The target is a bacteriophage protein from Serratia.

Target sequence: MIISEIPLTPNNQRFRISLGGKVVNMCIQWRGVAGWTLDLTDEAGGAMAYGLPLVPGRDLLGQFRHLGINGMLVVASDVTAEEYPTKDNLGIGSHLYFVEV

Starting nanobody, numbered sequentially rather than by an antibody scheme: QVQLQESGGGLVQAGGSLRLSCAVSGSVLFIFYMDWYRQAPGKQRELVASLKLLGRTKYADSVKGRFTITRDNAKNTVYLQMNSLKPEDTAVYYCHAAILDAGDDGVAQHYWGQGTQVTVSS

Here is the predicted structure of the unmutated complex.
């Protein structure tokens, strides 16, 4: 099991990343009351998953095994496994991890 | 069916050392973090040390520099090395972990051990 942090800032951001050997585009956005969300698109811009809320203590890809991403995306704060990322603490006191099995 | 089991507690003289162990067993998918808490008689349970992902640690001020939390990932075991023990460290020490197990509906759960007594005599 290999755990790596996906480095984020508390800003809307878009970047390309390899997740378990699959290259995707990741978009992170603050949506107010809905909190932080994540979009995944393939290299060509094709939709994979949209509007995934950064829910702590879960595999964000648990319902998306068909996407062929070999690993888990998990969110955890420095305080508890249940604390949602705040507008200002993303990448600072709360973190997105990729877990390769 | 995830279980936490503490060991290594006992009676020790002030200034001495103990090493506590906590082993996790059962159908574990992912461990978010592992912690040690303690509770002295008549007091609230307090966090002593926490081991987060990627080796991040947090310690109560009262134990900084004396206690060290470590993990053996191969054994799913966390340790608390307690040095320079004081009578005020006397408490029941509890292991805690936040764990995503195979039998759950995809949400991490909190698991606690039964506790191990540490008694520091003067």

Every structure and binding verdict here comes from computation, not experiment.

## Trial 1: Position 106

Let's begin in the binder's CDR3 loop. With G swapped to M at position 106, the predicted interaction is essentially undisturbed. Glycine only grazes the target's G57, R58 and D59, and methionine, for all its length, does no more. The starting design remains our incumbent, the best so far.

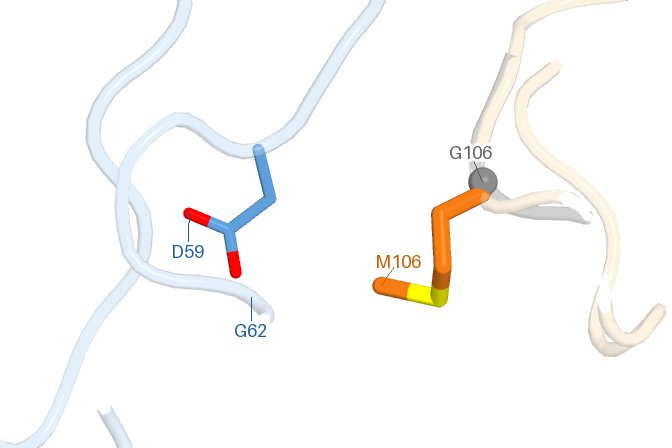
G to M at position 106 near target D59 and G62, with the old side chain gray, the new one orange and target residues blue. Here and below, any dashes link polar atoms that lie close in one sampled model; the text counts only contacts that most of the models share.

## Trial 2: Position 108

What A to G at position 108 does, basically, is reduce predicted binding. Alanine rests against the target's G57, and their backbones share a hydrogen bond. With glycine, the binder can't be placed reliably. Losing the methyl group may cost packing and loosen the loop, so alanine stays.

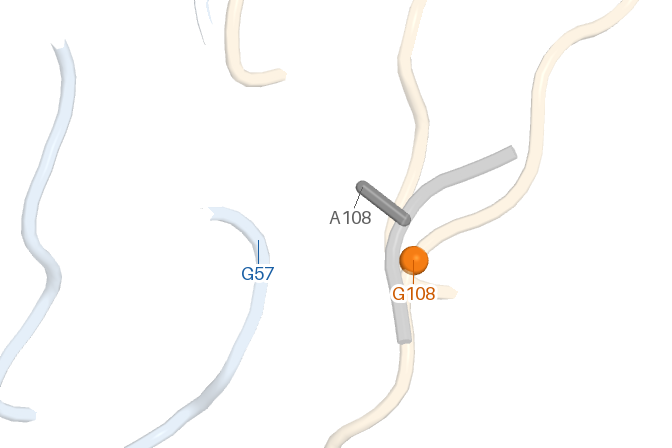
A to G at position 108, beside target G57.

## Trial 3: Positions 29 and 54

The way I see it, L to F at position 29 with L to I at position 54 is a predicted loss for binding. The binder's L29 merely brushes target M1 and M72, while its L54, in CDR2, nestles against target I3, E5 and Y97. We get no trustworthy structure, and I can't blame either swap alone. Neither is kept.

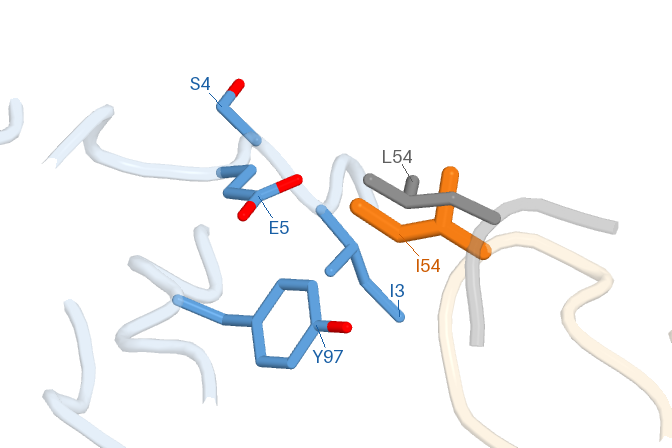
L to I at position 54, with target I3, S4, E5 and Y97.

## Trial 4: Position 53

The variant with R for L at position 53 is predicted to leave this binder far less able to bind the target. This CDR2 leucine lies against the target's Y97; with arginine, the pose becomes uncertain. A long, charged side chain probably suits this greasy contact poorly. We keep leucine.

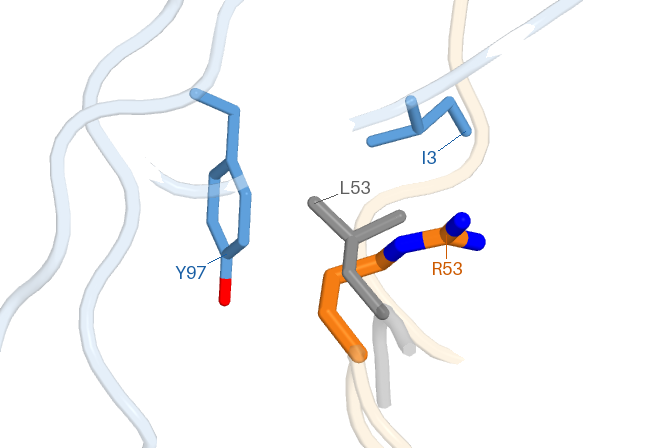
L to R at position 53, with target I3 and Y97.

## Trial 5: Position 30

Carrying F to Q at position 30, the modelled complex appears far less stable than the incumbent. From CDR1, phenylalanine covers a hydrophobic patch on the target's strands: M1, I3, M72, V74 and V99. Glutamine yields no dependable pose, presumably because a polar amide is a poor partner for that surface. The swap is dropped.

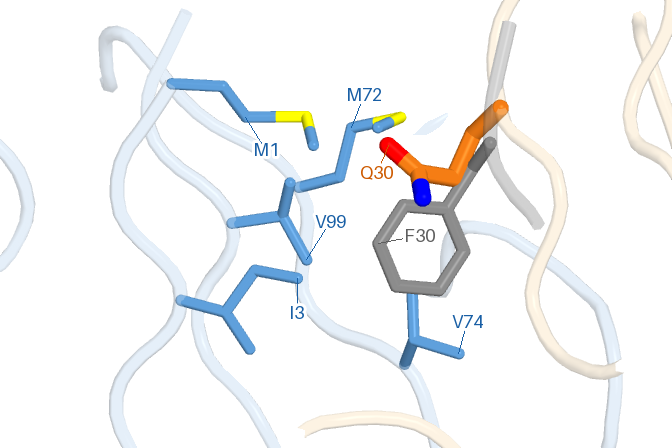
F to Q at position 30, among target M1, I3, M72, V74 and V99.

## Trial 6: Position 29

After L to E at position 29, the computed interaction is about as strong as before. Leucine's glancing contacts give way to a salt bridge with the target's R65, and the binder's F32 picks up target R58. Why no benefit? Perhaps the charge pair only repays the cost of shedding water. The incumbent stands.

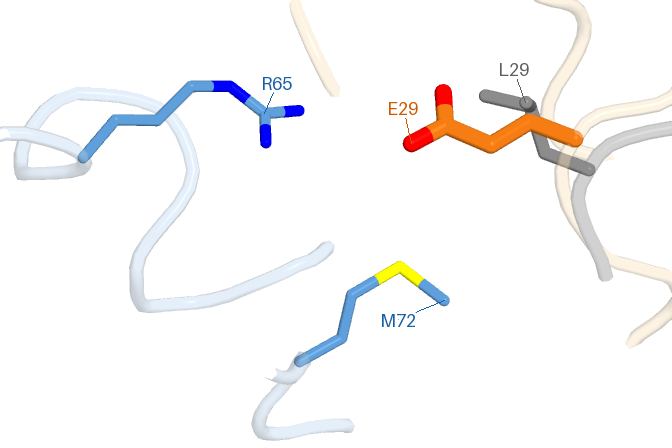
L to E at position 29, with target R65 and M72.

## Trial 7: Position 32

What F to Y at position 32 does is weaken predicted binding. This CDR1 ring fits against the target's G57, V74, A76 and A81. Tyrosine adds just a hydroxyl, yet no convincing pose emerges. I suspect these nonpolar surroundings offer it too little room or no partner. Phenylalanine stays.

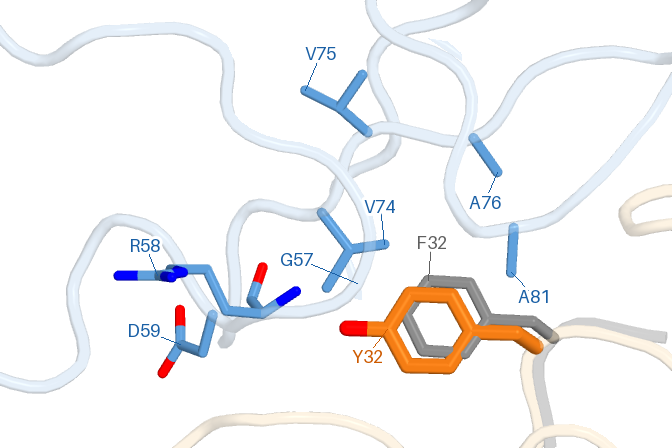
F to Y at position 32, with target residues including G57, V74, A76 and A81.

## Trial 8: Position 32 again

As I see it, F to T at position 32 is a large loss for predicted binding. Again the binder's placement is unclear, but threonine is probably too short to span target G57 to V74 as the ring does. Together with tyrosine, that suggests a site wanting both bulk and nonpolar character. We keep the incumbent.

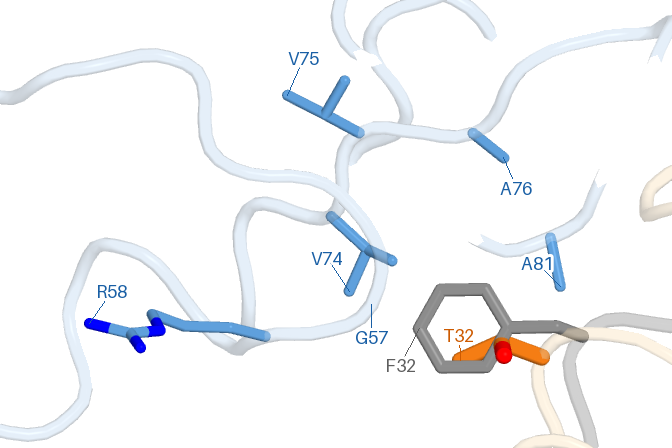
F to T at position 32, with target residues including G57, R58, V74 and A81.

## Trial 9: Back to position 29

Swapping L to R at position 29 is expected to leave this binder better able to bind the target. Where leucine hardly made contact, arginine leans on target M72 and forms a salt bridge with target D59. Glutamate also made a salt bridge, without benefit, so the added packing or the different partner may be what counts. This becomes the incumbent.

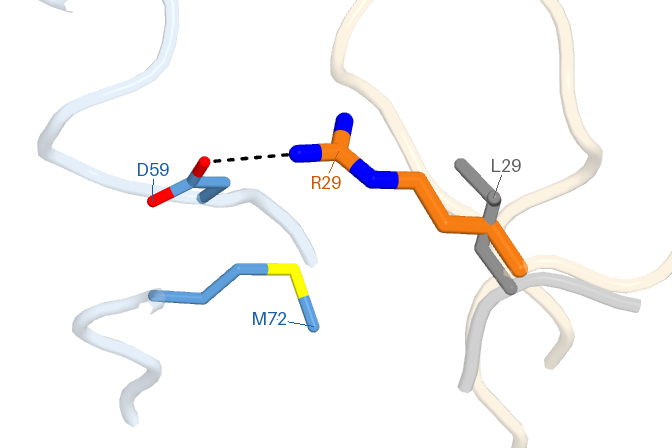
L to R at position 29, with target D59 and M72.

## Trial 10: Back to position 108

Carrying A to P at position 108, the computed complex looks much less stable than the incumbent. Remember alanine's backbone hydrogen bond with target G57. Proline has no amide hydrogen and restricts the backbone, so it could disrupt that pairing, though we have no reliable structure to check. Alanine is retained.

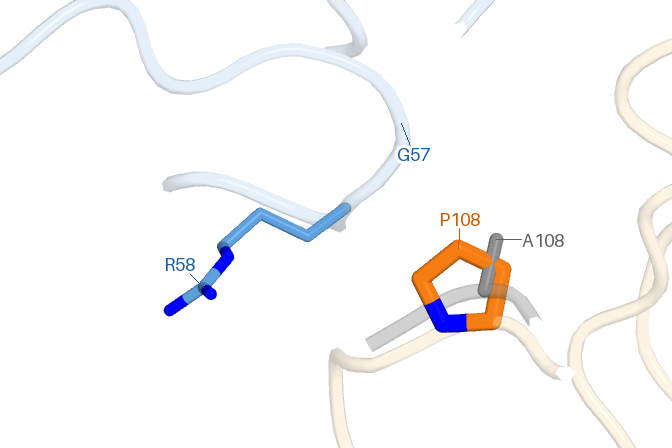
A to P at position 108, beside target G57 and R58.

## Trial 11: Back to position 53

With L to I at position 53, the modelled interaction is more or less undisturbed. Isoleucine meets the target's Y97 just as leucine does. Set beside the arginine result, that suggests hydrophobic character matters here more than exact branching. We continue with leucine.

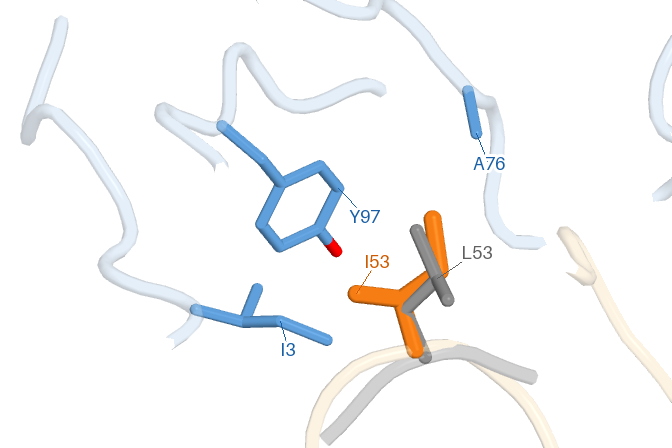
L to I at position 53, with target I3, A76 and Y97.

## Trial 12: Position 58

What K to Y at position 58 does, basically, is boost predicted binding. This CDR2 lysine had no lasting contact, whereas tyrosine settles against the target's V79, a plausible hydrophobic gain.

Other contacts shift too. The binder's Y33 gains packing with target E82, its K52 with target A81, and its R56 hydrogen-bonds to target H95. Meanwhile, its F30 leaves target I3, its Y33 leaves target T80, and its R29 loses the salt bridge to target D59. We carry Y58 forward alongside R29.

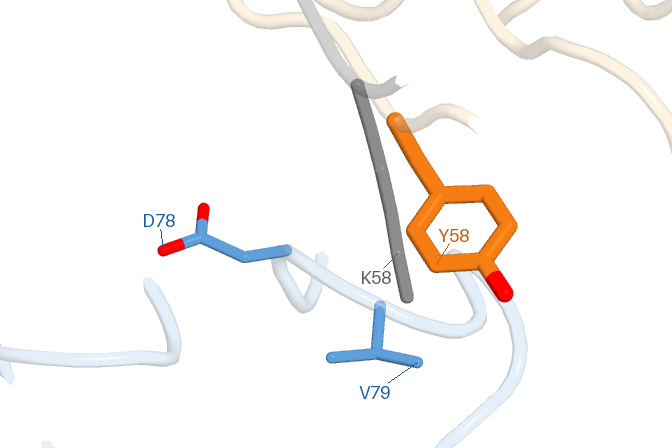
K to Y at position 58, beside target D78 and V79.

## Trial 13: Positions 30 and 33

To my eye, F to L at position 30 with Y to F at position 33 is a heavy loss for predicted binding. Leucine keeps target M72 and V99 but trades M1 for V74. Phenylalanine keeps target A81 but loses both packing and a hydrogen bond with E82. The binder's K52 and Y58 also part from target A81 and V79, respectively. This trial alone can't divide the blame, and both swaps are dropped.

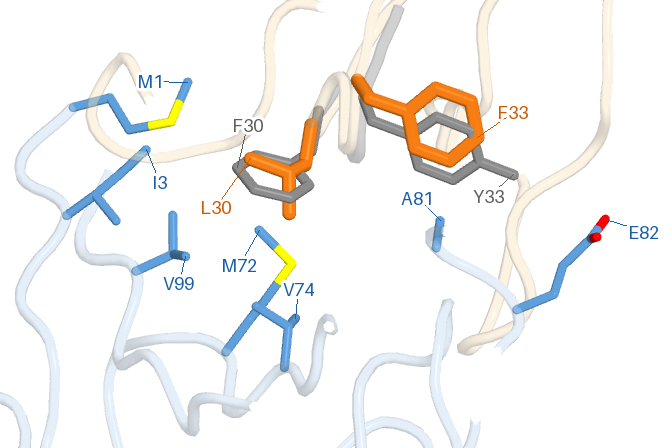
F to L at position 30 and Y to F at position 33, with target residues including M1, M72, V74, A81, E82 and V99.

## Trial 14: Position 103

Swapping G to Y at position 103 is predicted to leave this binder less able to bind the target. Neither residue makes steady contact from this CDR3 position. Elsewhere, the binder's K52 loses target A81, and its R56 loses the hydrogen bond to target H95. Local contacts don't explain this; perhaps the loop needs glycine's flexibility. Glycine stays.

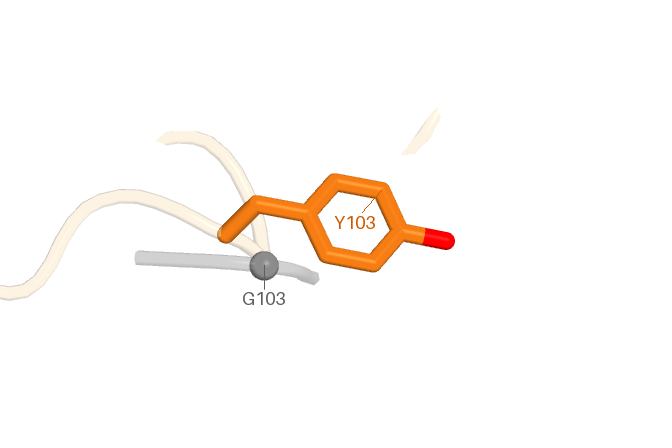
G to Y at position 103, with no target residue near enough to show.

## Trial 15: Position 33

Carrying Y to F at position 33 alone, the modelled complex appears less stable than the incumbent. The ring still meets target A81, but its packing and hydrogen bond with E82 are gone, suggesting the hydroxyl matters. The binder's F30 regains target I3, while its K52 loses target A81 and its L54 loses target E5. The drop is smaller than with the double swap, so leucine at 30 probably did harm of its own. We keep tyrosine.

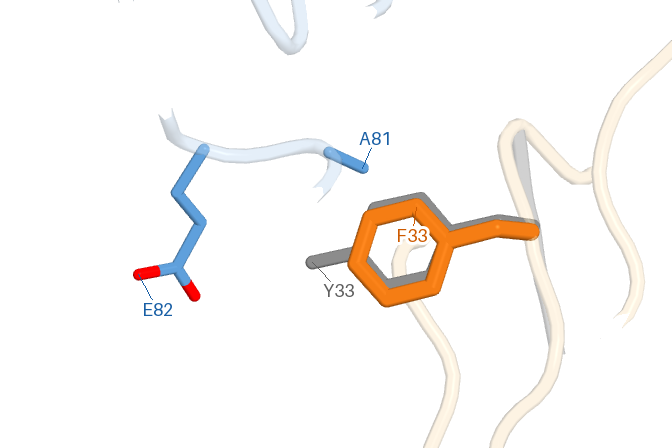
Y to F at position 33, beside target A81 and E82.

## Trial 16: Positions 52 and 106

Due to K to R at position 52 and G to S at position 106, the predicted interaction is reinforced. Lysine lay against target S77, D78 and A81, hydrogen-bonding to the D78 backbone. Arginine keeps A81 and bonds to the backbone of S77, D78 and V79, a job its broad guanidinium group suits.

Serine preserves the backbone hydrogen bond that glycine by now makes with target D59, and the binder's L100 gains contact with target M72. Arginine looks the likelier contributor, but neither swap was tried alone. Both are kept.

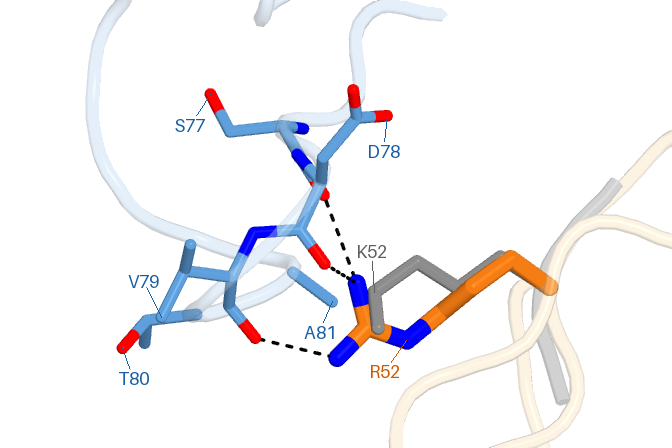
K to R at position 52, alongside target S77 through A81.

## What the predictions favor

The best design overall carries R29, R52, Y58 and S106. It is predicted to bind far better than the start, with a confidently modelled interface.

Final sequence: QVQLQESGGGLVQAGGSLRLSCAVSGSVRFIFYMDWYRQAPGKQRELVASLRLLGRTYYADSVKGRFTITRDNAKNTVYLQMNSLKPEDTAVYYCHAAILDAGDDSVAQHYWGQGTQVTVSS

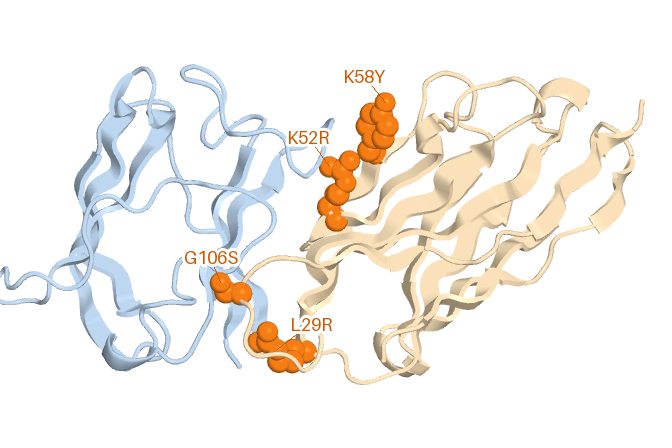
The whole final complex, target pale blue and binder pale orange, with side chains that differ from the start as orange spheres.

So what does this target want? In CDR1, the predictions favor phenylalanine at 30 and 32 against the target's nonpolar surface, and tyrosine at 33 to hydrogen-bond with target E82. Arginine at 29 helps when introduced, although its salt bridge doesn't persist.

In CDR2, they favor leucine or isoleucine at 53 and tyrosine at 58, against target Y97 and V79 respectively. The binder's L54 and R56 engage target E5 and Y97, while arginine at 52, favored together with serine at 106, bonds to the target's backbone. In CDR3, they favor backbone pairing with target G57 and D59, with alanine at 108.

The things to avoid, by these predictions, are polar or charged swaps at binder positions 30, 32 and 53, losing the hydroxyl at 33, tyrosine at 103, and glycine or proline at 108.